The target, a phage integrase SAM-like domain-containing protein from Sphingobacteriaceae: MLGNREETKILNKYIDQFQAKVYEAQDILIRESLEVTADAIRNQVLGKKEAVKTIIEIFTEHNNKVEALVGKEFAAGTLERYKTSLKHTQDFIEWKYKVKDLDIKKIDNHFISEYEFYLRTVRNCANNSAVKYIKNFGKIVRICLANSWITANWNCNSLLEVFYCQIIVF

The starting design, a 72-residue minibinder: MDEEFEEKVNRVFLSFIEIFMSGSGEKLTFRDILKRLSRALPDISKEEIREIIIYIIKELGFQFDEEEEERR

Folding the sequences together gives this model.
């Protein structure tokens, strides 16, 4: 086996490489708007991918289920509105966050307020249309809540109250 | 690898990562890291921490050597 001095030199080389990998993983997590934790970095360094539920993925899955039930539980017009809501949501995420999709854990009051601002200003939606798109997005939030994918204490209770108040006021 | 060893490896791995998360990019030696991990994980002997660090580095080092053109 290598001498103590040579072993230490080799170990320090690999430690430098490991440090570089940790910072690379950290940068990836930040760029993807994901939580930066030691466990997430470990998974990135090992090349593992945790199952991450994202907004567009869940919305797309929901719309696929609605499509399968058109003529039974849903009118064709309902599907059309959900498809339009998905497009607006995706365009908003690209506009605000510069990514194609976002972790559902990023849904909070700020997200909803910015989405409403986007619909009313950038998309120039009429008030009734903006309310409908926000209401449709609220369905996605309720799905995430029902499946316990979002915590009820911080993101979910506030979001439900905001949606409820906006619907009632209008 | 048995369940007890895997748990120790995971604990050491996470603590190892945390050292770099809290740092300002400073260069740390193996001796520095071993000292900090021994302090953070007093229930794992220093000799066992050393062996686990070497195990982690070897696994990643072989992986880096095999996939240096195809990184993730």

The site is mostly helical. The binder's first helix lies against target Phe18, Val22, Ala38, Ile41 and Arg42, while its second and third helices reach target Leu11, Tyr14 and Ile15, with Glu7 nearby. Every structure here is computed, as is every verdict on whether binding rises, falls or holds; nothing is measured.

## Mutant 1

Is I17K/F64E predicted to be a stronger binder, a weaker one, or no different?

Much weaker. Binder Ile17 sits among target Phe18, Val22, Ala38, Ile41 and Arg42, and binder Phe64 rests against target Gln17 and Lys21. The mutant cannot be placed reliably, so its contacts are unknown. Burying a lysine's charge in that largely nonpolar pocket is a plausible cost.

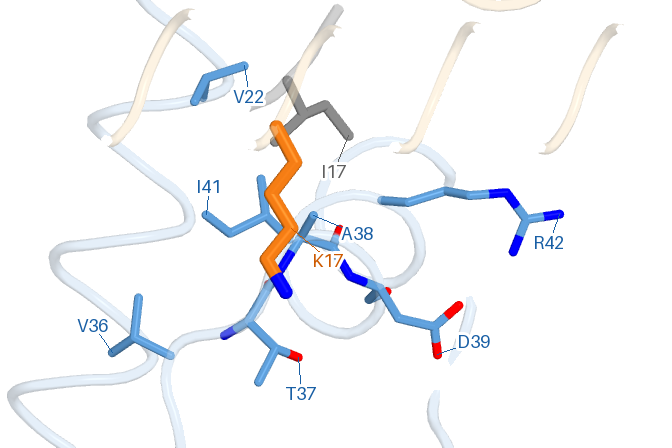
I17K laid onto the earlier pose near target Val22, Ala38, Ile41 and Arg42, with the old side chain gray, the new one orange and target residues blue. Here and below, any dashes link polar atoms that lie close in one sampled model; some don't hold up in repeat predictions, and the text doesn't count them.

## Mutant 2

Would you regret ordering I17V/F20L/K27R/I33V?

Probably, as predicted binding falls sharply. The shorter binder Val17 no longer reaches target Phe18 or Arg42, and Val33 only grazes target Ile15. Binder Leu20 keeps the phenylalanine's partners, and Arg27 gains a salt bridge to target Asp16. That gain apparently cannot offset the looser packing.

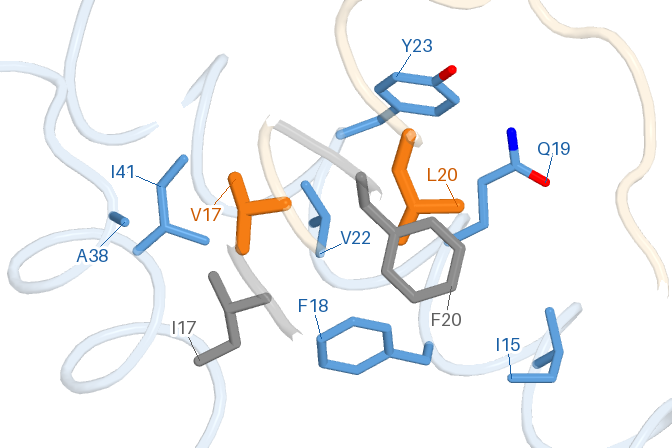
F20L and I17V beside target Phe18, Gln19, Val22, Ala38 and Ile41.

## Mutant 3

Does N10P/I54R improve binding to the target?

Yes, the prediction is an improvement. In the third helix, binder position 54 trades packing on target Leu11 for a salt bridge to Glu7, which binder Lys58 now also pairs with. Binder Pro10 loses the asparagine's hydrogen bond to target Arg42. Charge pairing is the likelier benefit, though neither replacement is tested alone. Both carry forward.

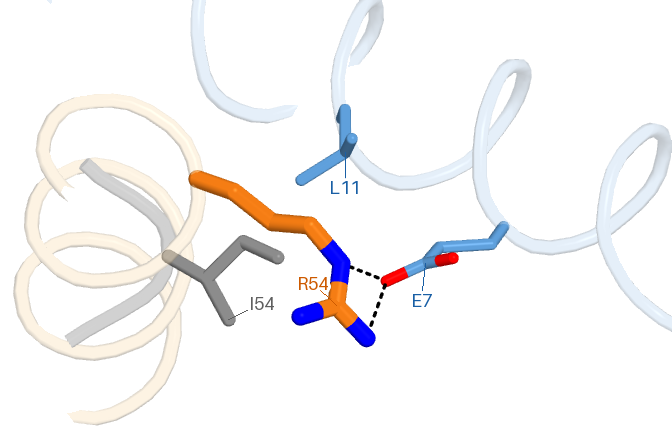
I54R beside target Glu7 and Leu11.

## Mutant 4

Would I17W/K27H/R54N/D65W be preferred over the best design so far?

No, it is predicted to bind far less well. No dependable pose emerges. Tryptophan may be too large for the pocket around binder position 17. The mutant also replaces binder Lys27 and Arg54, which form salt bridges to target Asp16 and Glu7, and Asp65, which hydrogen-bonds to target Tyr14.

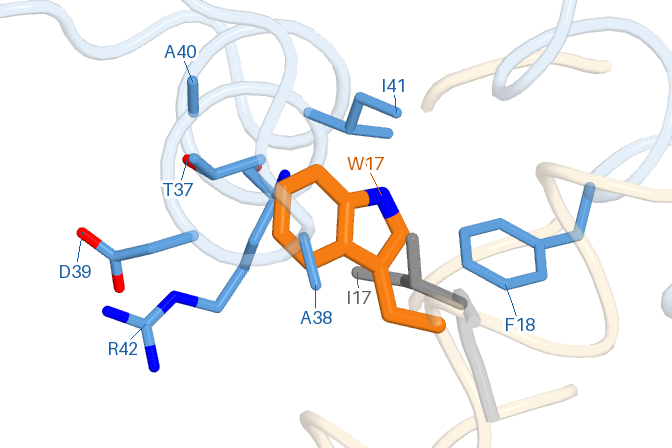
I17W laid onto the earlier pose near target Phe18, Ala38, Ile41 and Arg42.

## Mutant 5

What is the call on P10D/G23A/L28F/I57L: keep, cut or indifferent?

Keep, since predicted binding improves. Binder Asp10 forms a salt bridge with target Arg42, which proline hardly reached. The pose shifts, and binder position 57 leaves target Leu11 and Ile15 for Phe18 while holding Tyr14. Binder Ala23 and Phe28 make only slight contact, and Lys27 and Lys58 lose their salt bridges. The new charge pair and the repacking may both help. All four replacements carry forward.

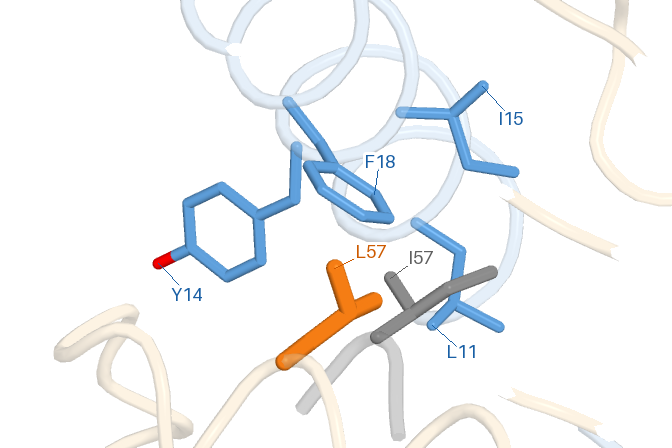
I57L beside target Leu11, Tyr14, Ile15 and Phe18.

## Mutant 6

Where does D10N/F13H/E18W/L60F belong: stronger, weaker or unchanged?

Far weaker, by prediction. Binder Asn10 reduces the salt bridge with target Arg42 to a hydrogen bond. Binder His13, smaller and more polar than phenylalanine, loses target Phe18 and Leu46, and Trp18 leaves target Ala38. Binder Phe60 keeps the leucine's partners and adds target Lys49, so the damage more likely lies in the first helix.

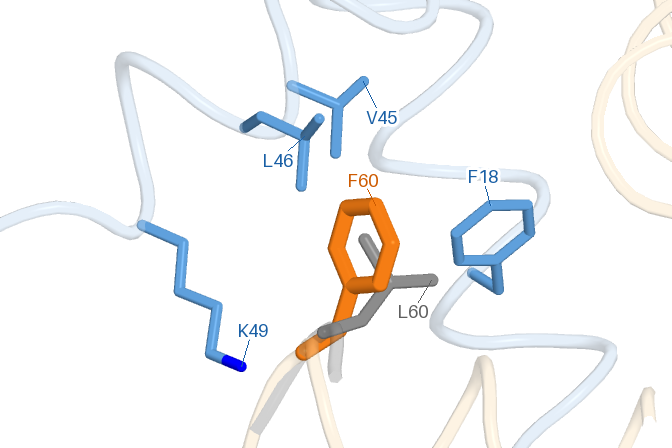
L60F beside target Phe18, Val45, Leu46 and Lys49.

## Mutant 7

Is E18K/F20H/S24T/F28Q an order you would regret?

Probably; computed binding is much worse. Binder His20 loses the packing on target Ile15 and the backbone hydrogen bond to Tyr23, suggesting that a polar ring suits this spot poorly. Binder Lys18 still meets target Ala38, while Thr24 and Gln28 remain marginal. Binder Glu26 also loses its backbone hydrogen bond to target Gln19.

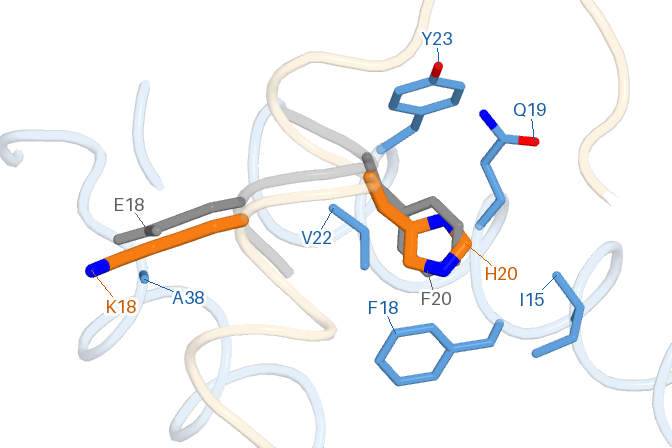
F20H and E18K beside target Ile15, Phe18, Val22, Tyr23 and Ala38.

## Mutant 8

Is F16Y/R54E/L57F/F62N an advance in binding?

No, it is a large predicted regression. Binder Glu54 puts a negative charge beside target Glu7, where a salt bridge was. Binder Asn62 gives up the phenylalanine's hold on target Tyr14, Gln17, Phe18 and Lys21. Either could be costly. Binder Phe57 moves from target Phe18 toward Leu11 and Ile15, while Tyr16 stays on target Phe18.

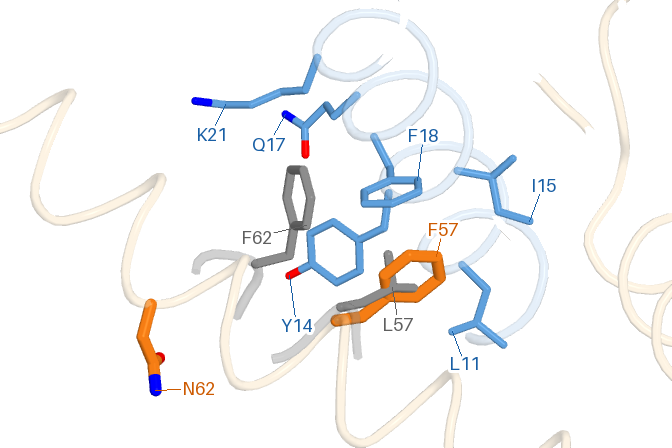
L57F and F62N beside target Leu11, Tyr14, Ile15, Gln17, Phe18 and Lys21.

## Mutant 9

Which engages the target better, L14Y/L57M or the best design so far?

The best design so far, by a wide predicted margin. Binder Tyr14 keeps target Ala38 and Arg42 and hydrogen-bonds to Asp39, while binder Met57 adds target Ile15. However, binder Ile17 loses target Phe18, and binder Met21 loses target Ala38. The larger ring may unsettle the first helix, but the contacts explain so large a drop only partly.

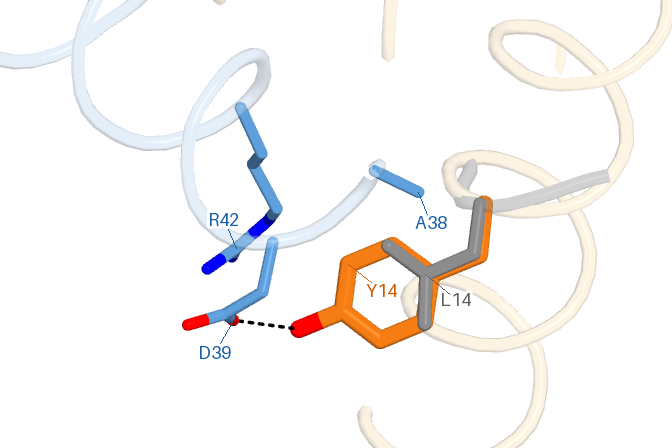
L14Y beside target Ala38, Asp39 and Arg42.

## Mutant 10

Should F28T/L57W be kept, cut or shrugged at?

Cut, because modelled binding worsens greatly. Binder Trp57 adds packing on target Leu11 and Ile15 and a hydrogen bond to the Leu11 backbone, while binder Thr28 stays peripheral. Meanwhile binder Phe20 loses target Ile15, and binder Phe64 loses target Leu11. The bulky ring may gain its contacts at its neighbours' expense.

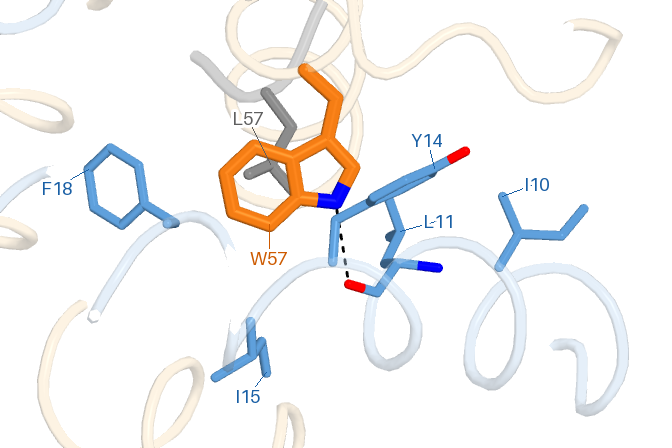
L57W beside target Leu11, Tyr14, Ile15 and Phe18.

## Mutant 11

Does E18D/I33L go in the stronger, weaker or unchanged bin?

It is a predicted weaker binder. Binder Asp18, one carbon shorter than glutamate, scarcely reaches target Ala38, and neighbouring Ile17 loses target Phe18. In the second helix, binder Leu33 still rests on target Ile15. Aspartate's shorter reach and lower preference for helices may explain the loss.

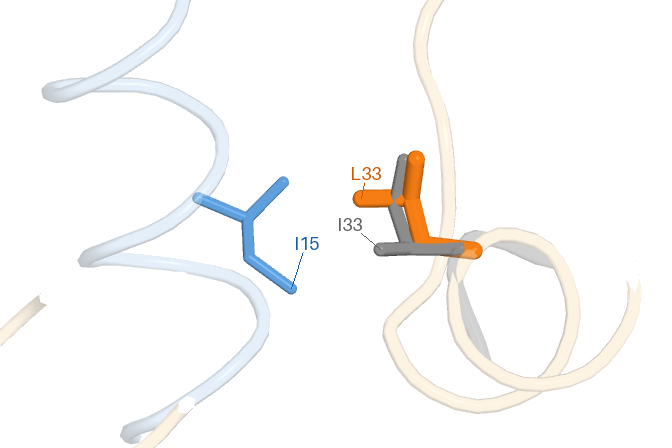
I33L beside target Ile15.

## Mutant 12

Would ordering F16M/S24G/E26R/D32Q be cause for regret?

Not really; predicted binding is about the same. Binder Met16 covers target Phe18 as phenylalanine does. Binder Arg26 keeps the hydrogen bond to target Gln19, understandably for a bond made through the backbone. Binder positions 24 and 32 have little or no target contact either way. These replacements are not carried forward.

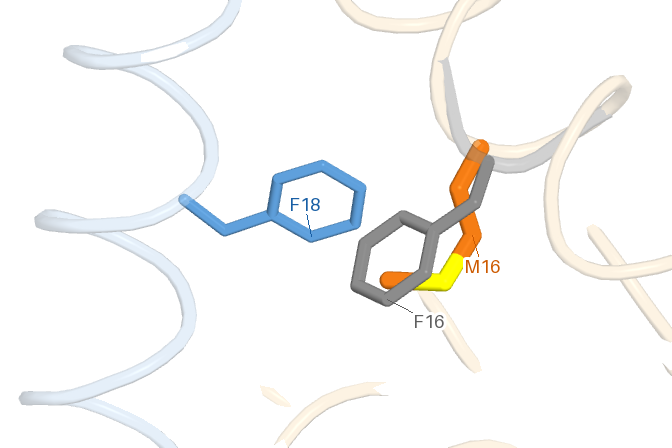
F16M beside target Phe18, with the old binder laid onto the new pose.

## Mutant 13

Does I17Y/R54N/I56F/F62L represent an improvement?

No, computed binding regresses steeply. Binder Tyr17 keeps only target Ala38 and Ile41, and nearby Leu14 loses Ala38, Asp39 and Arg42, as though the ring displaces the helix. Binder Asn54 drops the salt bridge to target Glu7, and binder Leu62 loses target Phe18 and Lys21. New packing of binder Phe56 on target Phe18 and Leu46 does not rescue the mutant.

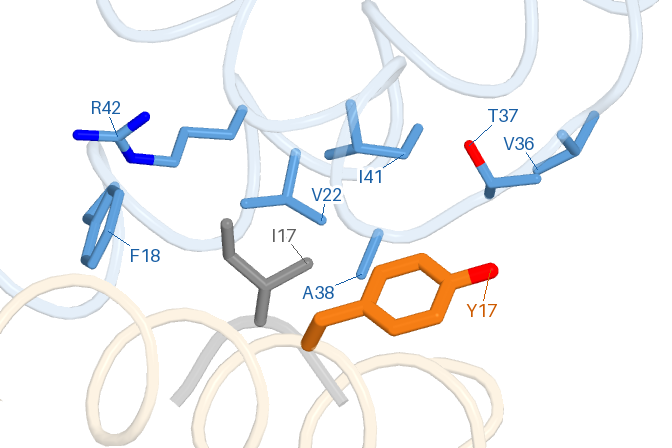
I17Y beside target Phe18, Val22, Ala38, Ile41 and Arg42.

## Mutant 14

Would you choose M21H/R50E over the best design so far?

No, the mutant is expected to bind less well. Binder Met21 lies across target Val36, Thr37, Ala38 and Ile41, and histidine exchanges all of that for a hydrogen bond to Gln26. Binder Glu50 loses the arginine's contact with target Leu2. The flexible, nonpolar methionine is probably the greater loss.

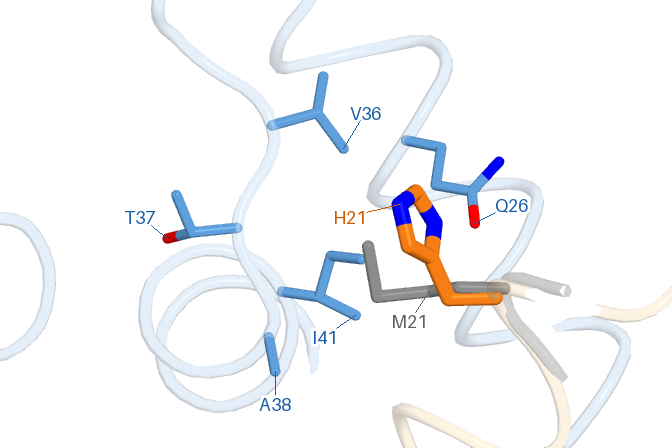
M21H beside target Gln26, Val36, Thr37, Ala38 and Ile41.

## Mutant 15

Keep, cut or indifferent for A23S/F28L/R54K/L60R?

Cut; predicted binding drops a long way. Binder Arg60 retains target Leu46 but loses Phe18 and Val45, and its charge seems ill suited to this nonpolar patch. The other replacements look mild. Binder Lys54 preserves the salt bridge to target Glu7, binder Ser23 gains a hydrogen bond to target Tyr23, and binder Leu28 stays peripheral.

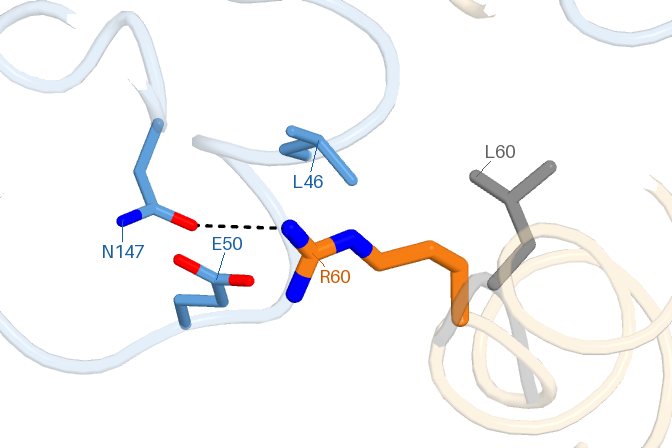
L60R near target Leu46, Glu50 and Asn147, with the old binder laid onto the new pose.

## Mutant 16

How would you sort S24L/K27R/R50V/L60W: stronger, weaker or the same?

Much weaker in the prediction. Binder Trp60 keeps target Val45 and Leu46 but loses Phe18, perhaps because it is too bulky to sit as leucine does. Binder Val50 only brushes target Leu2, and Leu24 makes no lasting contact. Binder Arg27 gains a salt bridge to target Asp16, again without offsetting the losses.

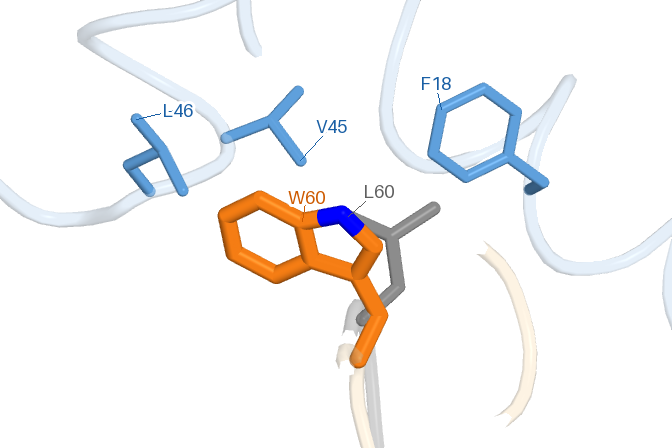
L60W beside target Phe18, Val45 and Leu46.

## The best design

The best design overall is mutant 5, which differs from the start by N10D/G23A/L28F/I54R/I57L. It is predicted to bind far better than the start, with a confidently modelled interface.

Its sequence: MDEEFEEKVDRVFLSFIEIFMSASGEKFTFRDILKRLSRALPDISKEEIREIIRYILKELGFQFDEEEEERR

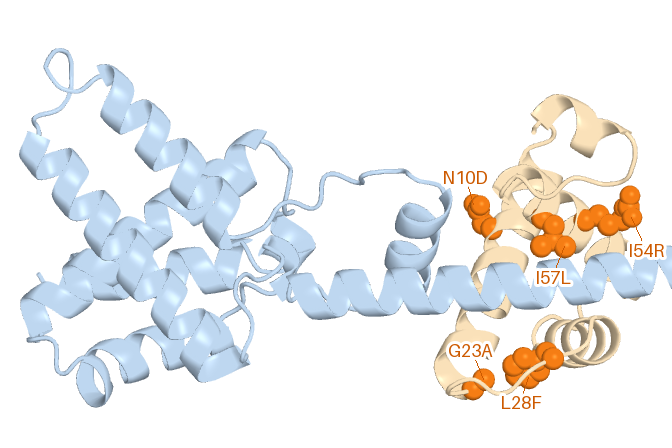
The final complex, with the target pale blue, the binder pale orange and side chains that differ from the start as orange spheres.

## What this target wants

The predictions favor a closely fitted nonpolar interface around target Phe18. On the binder's first helix, Phe13, Leu14, Ile17, Phe20 and Met21 cover the surface from target Ile15 to Leu46. Binder Leu57, Leu60 and Phe62 also meet target Phe18, while binder Phe30, Ile33 and Phe64 cover the stretch from target Ile10 to Ile15.

Beside this core, the predictions favor an acid at binder position 10 facing target Arg42, and arginine at position 54 facing target Glu7. Binder positions 16, 24, 26 and 32 tolerate at least some change.

Every mutant that replaces binder Ile17, Leu57 or Leu60 fares far worse in the predictions. They also argue against polar residues at binder positions 13, 20, 21 and 62, an acid facing target Glu7, and trading nonpolar packing for an extra hydrogen bond or salt bridge. Since every mutant combines replacements, these preferences remain inferences.